# Mutating a minibinder against a cyanobacterial J domain-containing protein

The target is a J domain-containing protein from Cyanophyceae. Its binding site combines helical surfaces with adjoining loops.

Target sequence: MSNNDQVTQYTAGALKSQYKTFKQAKLALNIKAQSWQALVDKLNAPSYEQIKEQLLKLEQENQFLQKENEILKNSISKTKDFDEVGFWLLDKNFNRSNFSDFEISEEQTKIESKANLFYKKLAQKYHPDKGGTEMQMSNLNRLYEQMMALVAMNNGLGR

Starting binder, 63 residues with two helices: SNLSAEERKRIMEILFDINDIVGDAIQRYYRLGSEESGISEEDLRYLERLNNRIIDALAALAR

Computed backbone of the complex, before any changes:
Amino acid sequence: MSNNDQVTQYTAGALKSQYKTFKQAKLALNIKAQSWQALVDKLNAPSYEQIKEQLLKLEQENQFLQKENEILKNSISKTKDFDEVGFWLLDKNFNRSNFSDFEISEEQTKIESKANLFYKKLAQKYHPDKGGTEMQMSNLNRLYEQMMALVAMNNGLGR
Amino acid sequence: SNLSAEERKRIMEILFDINDIVGDAIQRYYRLGSEESGISEEDLRYLERLNNRIIDALAALAR
């Protein structure tokens, strides 16, 4: 059975239909209000018991979510270190507004030699010949292509 | 076939804007997973192909 302790959803129209005047409605309902809408708001307000029930449910959900977060944190700490550079390069290089999160400066999108040094440094770590994966190197290559397109656009395109 | 540098720059700006949208979708998939992002594995493969094609086009226009 659903929670039915909320008896009705009152509207100003329904109250105006039931009572001839605002003053009559206030007297009949024994509620202090300065307007039809204020009267409606007080009639629809959750009871103290309903508020307590909602708070208890929210507290239980918060405790459950906190416990779930701790379990996830412990699982992460028990695995090998997550490769944040490899993962974030894939996610972040799809969106150039995130370049600063990977310390890609304006110089590296404006000056070709700076972009090449950045690429070379990361390729030494992630190239398959150096122990990286093909996916890590592919993501780095996509980042480099975007950086070089920005360099070309920033320095004036050739014919 | 022979676009001016100004025309190429305008096209590149549009392609970067589109690629921002594509990259945001791919990022949502990896952060949220398929169900929460609303992006299937098949959608992800399409978005990744589109991203690569956009990058290829940008590289060609930059030459």
């Amino acid at each position: 059975m659903s929670n039915n302790d909320q008896v009705t959803q009152y509207t100003a129209g329904a109250l105006k239909s039931q009572y001839k005047t605002f003053k009559q409605a206030k007297l009949a309902l024994n509620i202090k209000a300065q307007s039809w809408q204020a009267l409606v708001d007080k009639l629809n307000a959750p009871s103290y018991e309903q508020i307590k029930e909602q708070l208890l449910k929210l507290e239980q959900e918060n405790q459950f979510l906190q416990k779930e977060n701790e379990i996830l944190k412990n699982s992460i700490s028990k695995t090998k270190d997550f490769d944040e550079v490899g993962f974030w390069l894939l996610d972040k290089n799809f969106n150039r507004s995130n370049f600063s999160d990977f310390e890609i400066s304006e110089e590296q999108t404006k000056i070709e030699s700076k972009a090449n040094l950045f690429y070379k440094k990361l390729a030494q770590k992630y190239h398959p010949d150096k122990g990286g994966t093909e996916m890590q190197m592919s993501n780095l290559n996509r980042l480099y292509e975007q950086m070089m397109a920005l360099v070309a656009m920033n320095n004036g395109l050739g014919r | 076939s022979n676009l001016s540098a100004e025309e190429r720059k305008r096209i590149m700006e549009i392609l970067f804007d589109i690629n921002d949208i594509v990259g945001d979708a791919i990022q949502r998939y990896y952060r949220l997973g398929s169900e929460e992002s609303g992006i299937s594995e098949e959608d992800l493969r399409y978005l990744e192909r589109l991203n690569n094609r956009i990058i290829d086009a940008l590289a060609a226009l930059a030459r």

All structures and binding effects here are computed estimates that experiments would have to confirm. Each mutant is compared with the parent sequence, the best design so far. Mutations are always in the binder.

## 1. F16V and I26V

Phe16 lies against target Arg96, Ala149, Leu150 and Met153, while Ile26 has no steady partner. What if both become valine?

Prediction: The mutant ranks worse, with no reliable pose. Valine may be too short to cover Phe16's patch, though I26V could contribute.

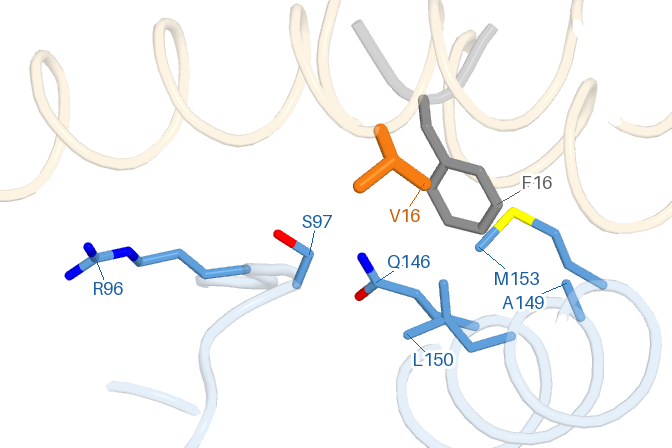
F16V near target Arg96, Leu150 and Met153, with the old side chain gray, the new orange and target residues blue. In every panel, a dashed line is a polar contact in that particular model; the text counts only contacts that most of the models share.

## 2. R8Q, Y30F and A62L

Arg8 touches target Leu157 and hydrogen-bonds to Gly158's backbone; Tyr30 meets target Phe87, and Ala62 target Ala149. How does replacing all three fare?

Prediction: It scores far below the parent sequence. Placement is uncertain, but a lost hydrogen bond or crowding by leucine is plausible.

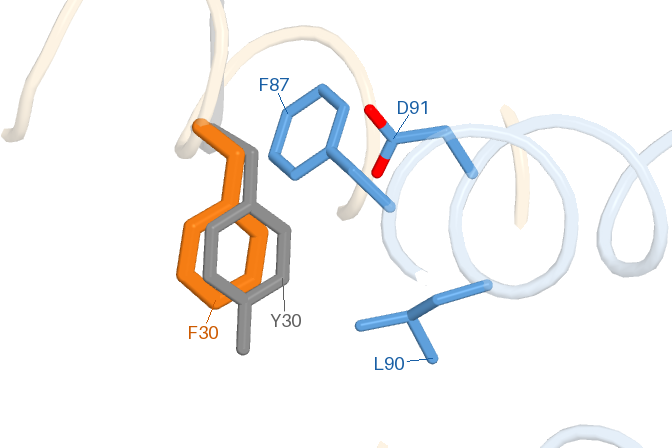
Y30F, overlaid on the earlier pose, near target Phe87.

## 3. Q27K, I55A and L58M

Ile55 rests on target Arg142 and Gln146. Gln27 grazes target Trp88 and Asn98, and Leu58 target Ala149. What does changing them do?

Prediction: Predicted binding is much weaker, and the pose unresolved. Alanine may remove useful packing, although no mutation is isolated.

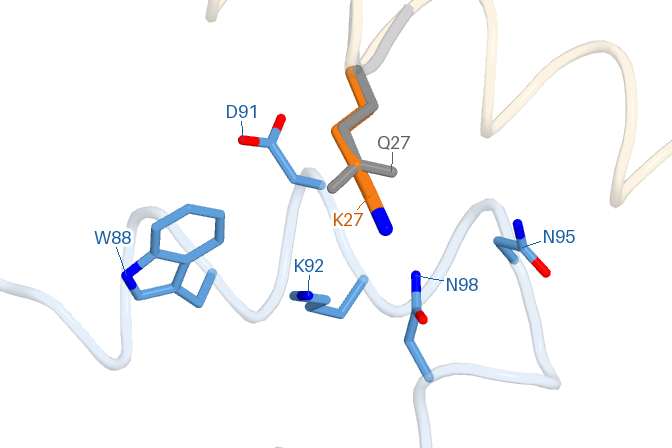
Q27K, overlaid on the earlier pose, near target Trp88 and Asn98.

## 4. N19I and L58V

Asn19 brushes target Phe94 and Gln146, as Leu58 does target Ala149. How do isoleucine and valine compare?

Prediction: The pair is computed to be unfavorable, without a dependable pose. Both side chains branch near the backbone, possibly disturbing helix packing.

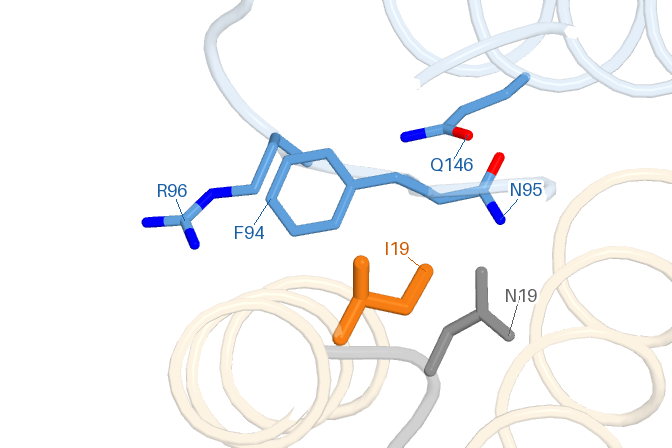
N19I beside target Phe94, Asn95 and Gln146.

## 5. A5E, M12A and L61Y

Met12 spans target Ala149, Met153 and Leu157. Binder Ala5 and, faintly, Leu61 also touch that leucine. What follows from mutating them?

Prediction: This mutant ranks far worse and cannot be placed confidently. Losing methionine's hydrophobic coverage is one possible cause.

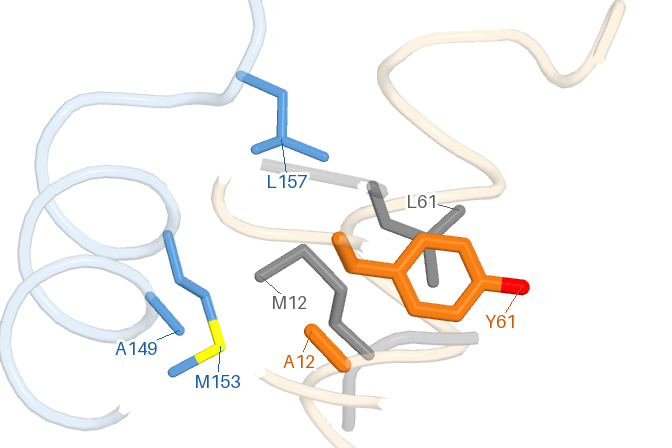
M12A and L61Y near target Ala149, Met153 and Leu157.

## 6. R31L and N51R

Arg31 leans on target Trp88, and Asn51, in the second helix, just reaches target Phe94. What happens when both change?

Prediction: The mutant scores above the parent sequence and replaces it. Leu31 still meets Trp88, while Arg51 lies along target Phe94 and Asn95, hydrogen-bonding to Asn95 and Lys92's backbone. Binder Asn19 and Gln27 also gain hydrogen bonds. Arginine's reach probably helps, though it is not tested alone.

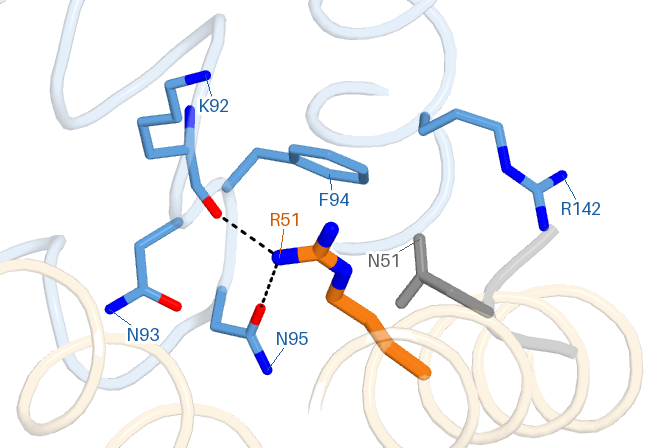
N51R beside target Lys92, Phe94 and Asn95.

## 7. D24I

Asp24, in the first helix, only skims target Ser97. What does isoleucine do there?

Prediction: Predicted binding is stronger, and D24I is kept. Ile24 meets another target stretch, at Asn62, Leu65 and Gln66, with a backbone hydrogen bond to Asn69. Binder Arg10 and Ile14 also reach target Tyr48. An uncharged side chain is presumably easier to bury.

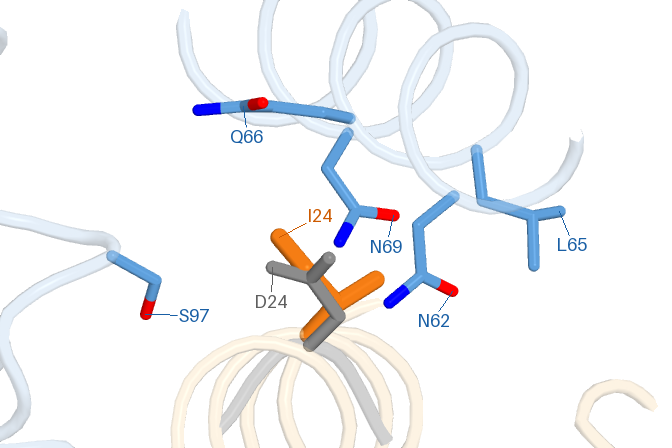
D24I near target Asn62, Leu65 and Gln66, with the old binder overlaid on the new pose.

## 8. L58A

Binder Leu58 has only marginal contact with target Ala149. What if it is shortened?

Prediction: The change is computed to be strongly unfavorable. Ala58 still grazes Ala149, while distant contacts with target Tyr48 and Ile51 disappear. Local contacts do not explain the drop; leucine may support the binder's fold.

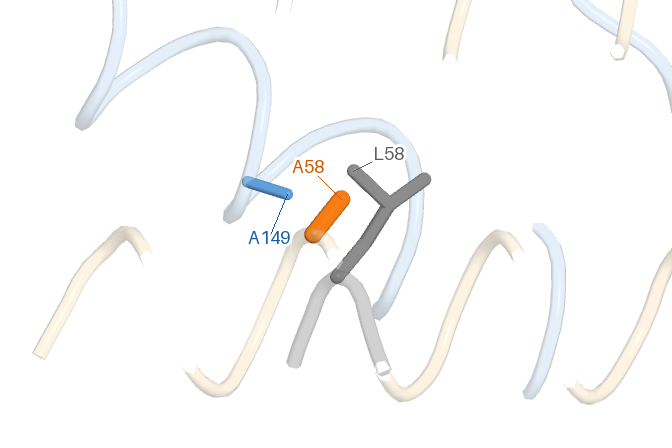
L58A opposite target Ala149.

## 9. N19V and I55E

Asn19 shares a backbone hydrogen bond with target Asn95, and Ile55 sits among target Phe94, Arg142, Glu145 and Gln146. How do their replacements fare?

Prediction: The mutant ranks far worse. Neither new residue holds a steady contact. Glutamate probably suits a sheltered spot near Glu145 poorly, though N19V may also cost something.

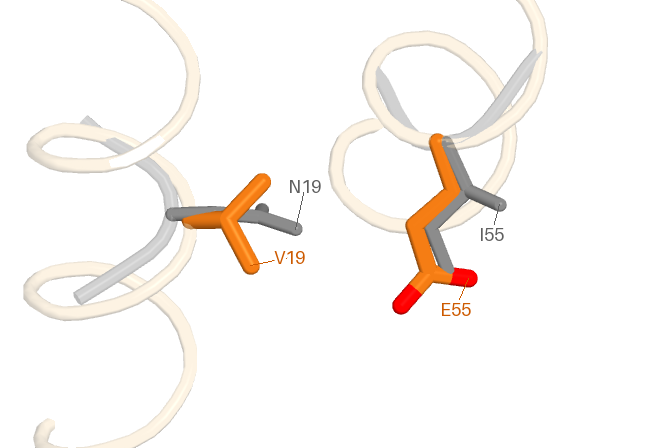
I55E and N19V, with the old binder overlaid on the new pose and no target residue close enough to draw.

## 10. M12Y

Met12 covers target Ala149, Met153 and Leu157. How does tyrosine compare?

Prediction: Far weaker binding is predicted, with no trustworthy pose. A rigid ring may fit this patch less well than flexible methionine.

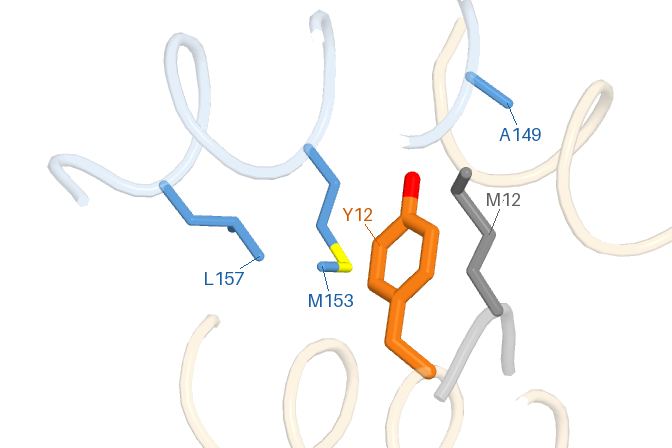
M12Y against target Ala149, Met153 and Leu157.

## 11. K9W and D56I

Lys9 touches target Met153, while Asp56 forms a salt bridge with target Arg142, close to like-charged Glu145. What if both become hydrophobic?

Prediction: The result scores far below the parent sequence. Trp9 contacts target Met153 and Leu157, but Ile56 finds no steady partner. Losing the salt bridge may outweigh the added packing.

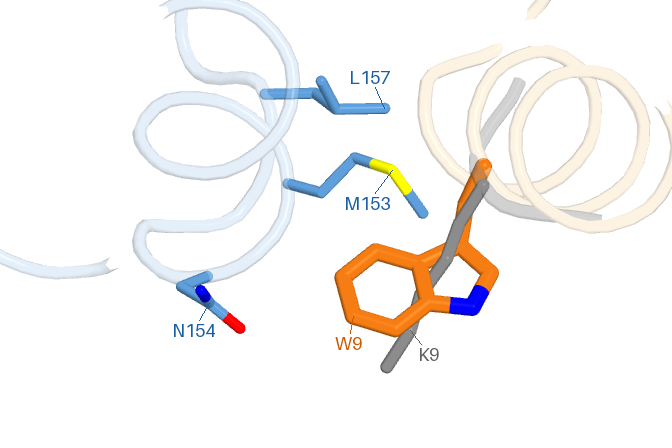
K9W near target Met153 and Leu157.

## 12. A5S, L31R and N52H

Ala5 brushes the target loop around Leu157, Leu31 contacts target Asn69, Leu72, Lys73 and Trp88, and Asn52 shares a backbone hydrogen bond with target Arg142. How does this combination rank?

Prediction: It ranks far worse. Ser5 hydrogen-bonds to Leu157's backbone, Arg31 keeps only Trp88, and His52 retains the backbone bond while pressing on target Phe94 and Arg142. These contacts offer no clear explanation, though histidine may fit awkwardly.

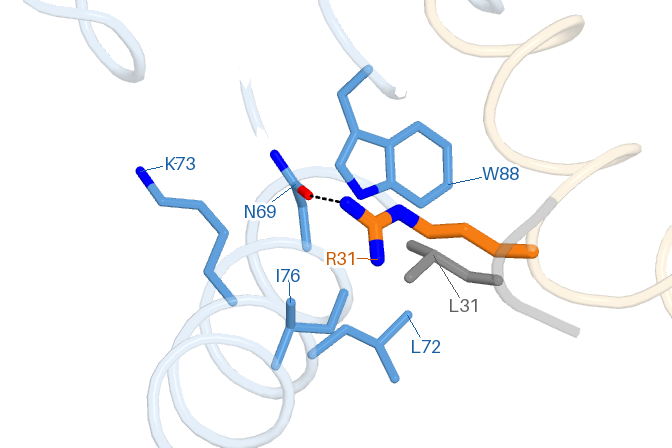
L31R near target Leu72, Lys73 and Trp88.

## 13. R10A and R51E

Arg10 touches target Tyr48, and Arg51 engages target Lys92, Phe94 and Asn95. What does replacing both arginines do?

Prediction: The pair is computed to be very unfavorable. Ala10 has no steady contact, and Glu51 keeps only Phe94. Glutamate cannot donate arginine's hydrogen bond to the target backbone, which likely contributes.

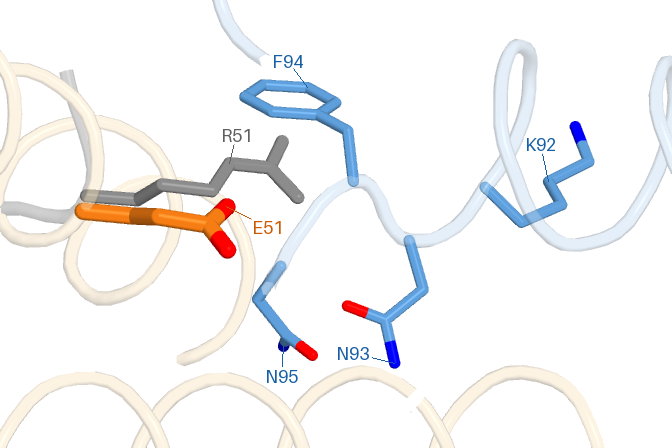
R51E beside target Lys92, Phe94 and Asn95.

## 14. R10Y and F16W

Arg10 meets target Tyr48, while Phe16 occupies the patch around target Leu150 and Met153. How do tyrosine and tryptophan fare?

Prediction: The mutant scores far below the parent sequence, its placement uncertain. Tryptophan may overfill the patch, although R10Y could share responsibility.

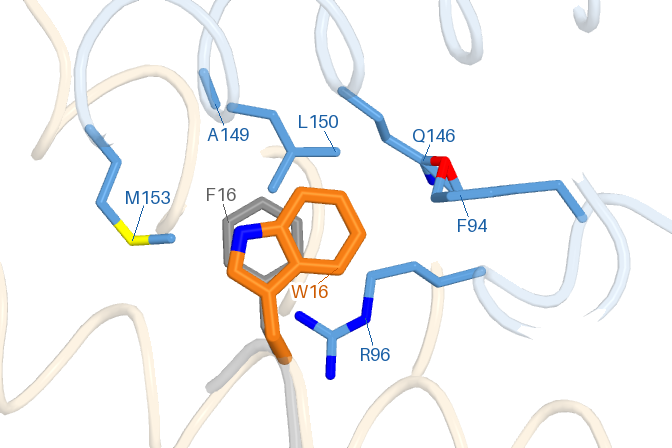
F16W near target Arg96, Leu150 and Met153.

## 15. I24N, R51Y and L58P

Ile24 lies against the target stretch around Leu65, Arg51 holds target Lys92, Phe94 and Asn95, and Leu58 skims target Ala149. What if all three change?

Prediction: Predicted binding is much weaker, and no reliable pose emerges. Proline may disrupt the second helix, and the other mutations may cost contacts.

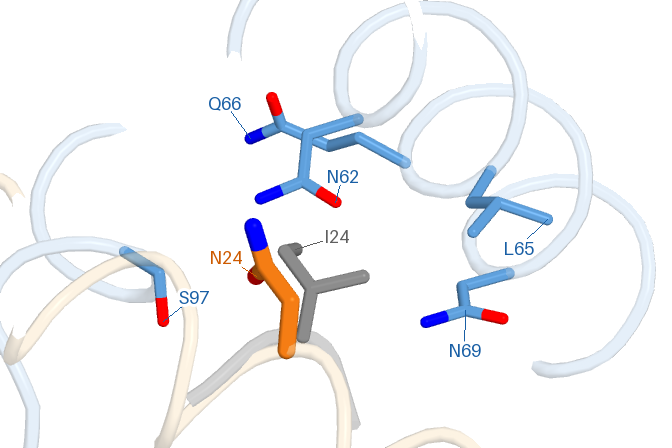
I24N, overlaid on the earlier pose, near target Asn62, Leu65 and Gln66.

## 16. A5S, I21L and L31R

Ala5 grazes the target's Leu157 loop, Ile21 touches target Leu58 and Asn62, and Leu31 meets target Asn69, Leu72, Lys73 and Trp88. What do these mutations do together?

Prediction: The mutant ranks better, and all three are kept. Ser5 touches only lightly, Leu21 has no steady partner, and Arg31 keeps Trp88. Binder Gln27 regains a hydrogen bond to target Asn93, while contacts with target Tyr48 and Ile51 vanish. Mutant 12 shares those last changes, along with A5S and L31R, so the difference points to adding I21L, keeping Asn52, or both.

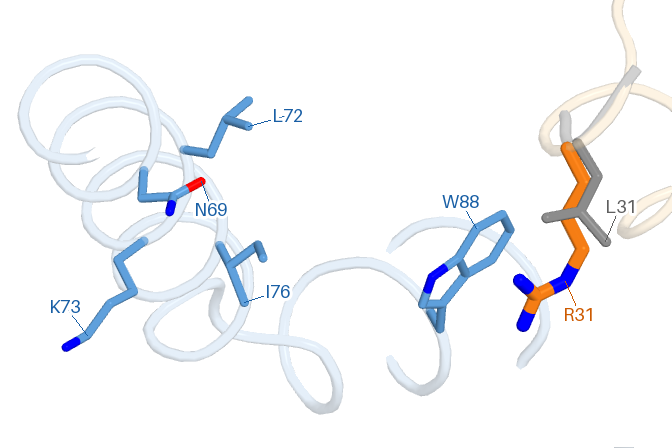
L31R near target Leu72, Lys73 and Trp88.

## What does this target want from a binder?

Mutant 16 is the best design, ranking far better than the start with a confidently predicted interface. It carries A5S, I21L, D24I and N51R, with position 31 back to arginine.

Final sequence: SNLSSEERKRIMEILFDINDLVGIAIQRYYRLGSEESGISEEDLRYLERLRNRIIDALAALAR

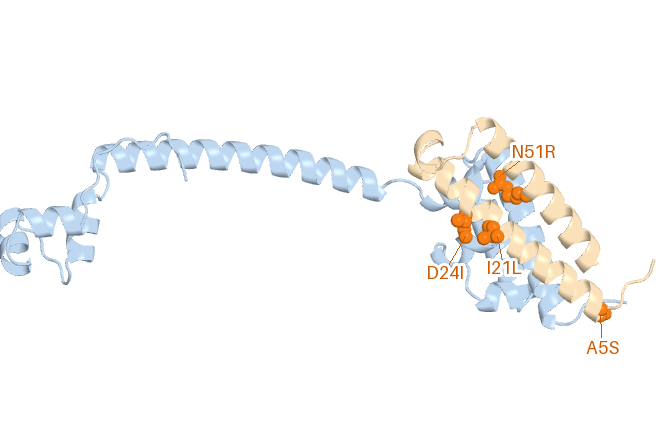
The final complex, target pale blue and binder pale orange, with side chains that differ from the start as orange spheres.

The predictions favor flexible Met12 and aromatic Phe16 on the target's hydrophobic patch of Ala149, Leu150, Met153 and Leu157, with nonpolar Ile55 beside target Phe94. Around these, acidic Asp17 and Asp20 pair with target Arg96, and Asp56 with target Arg142. Long hydrogen-bond donors, Arg8 and Arg51, reach the target backbone, while binder Gln27, Tyr30 and Arg31 gather around target Trp88.

They also favor isoleucine over aspartate at binder position 24 and leucine over alanine at 58, although neither is a main contact in the final model. They disfavor tyrosine at 12 and, judging only from combined mutations, resizing Phe16, shrinking Met12 or Ile55, glutamate at 51 or 55, histidine at 52 and proline at 58.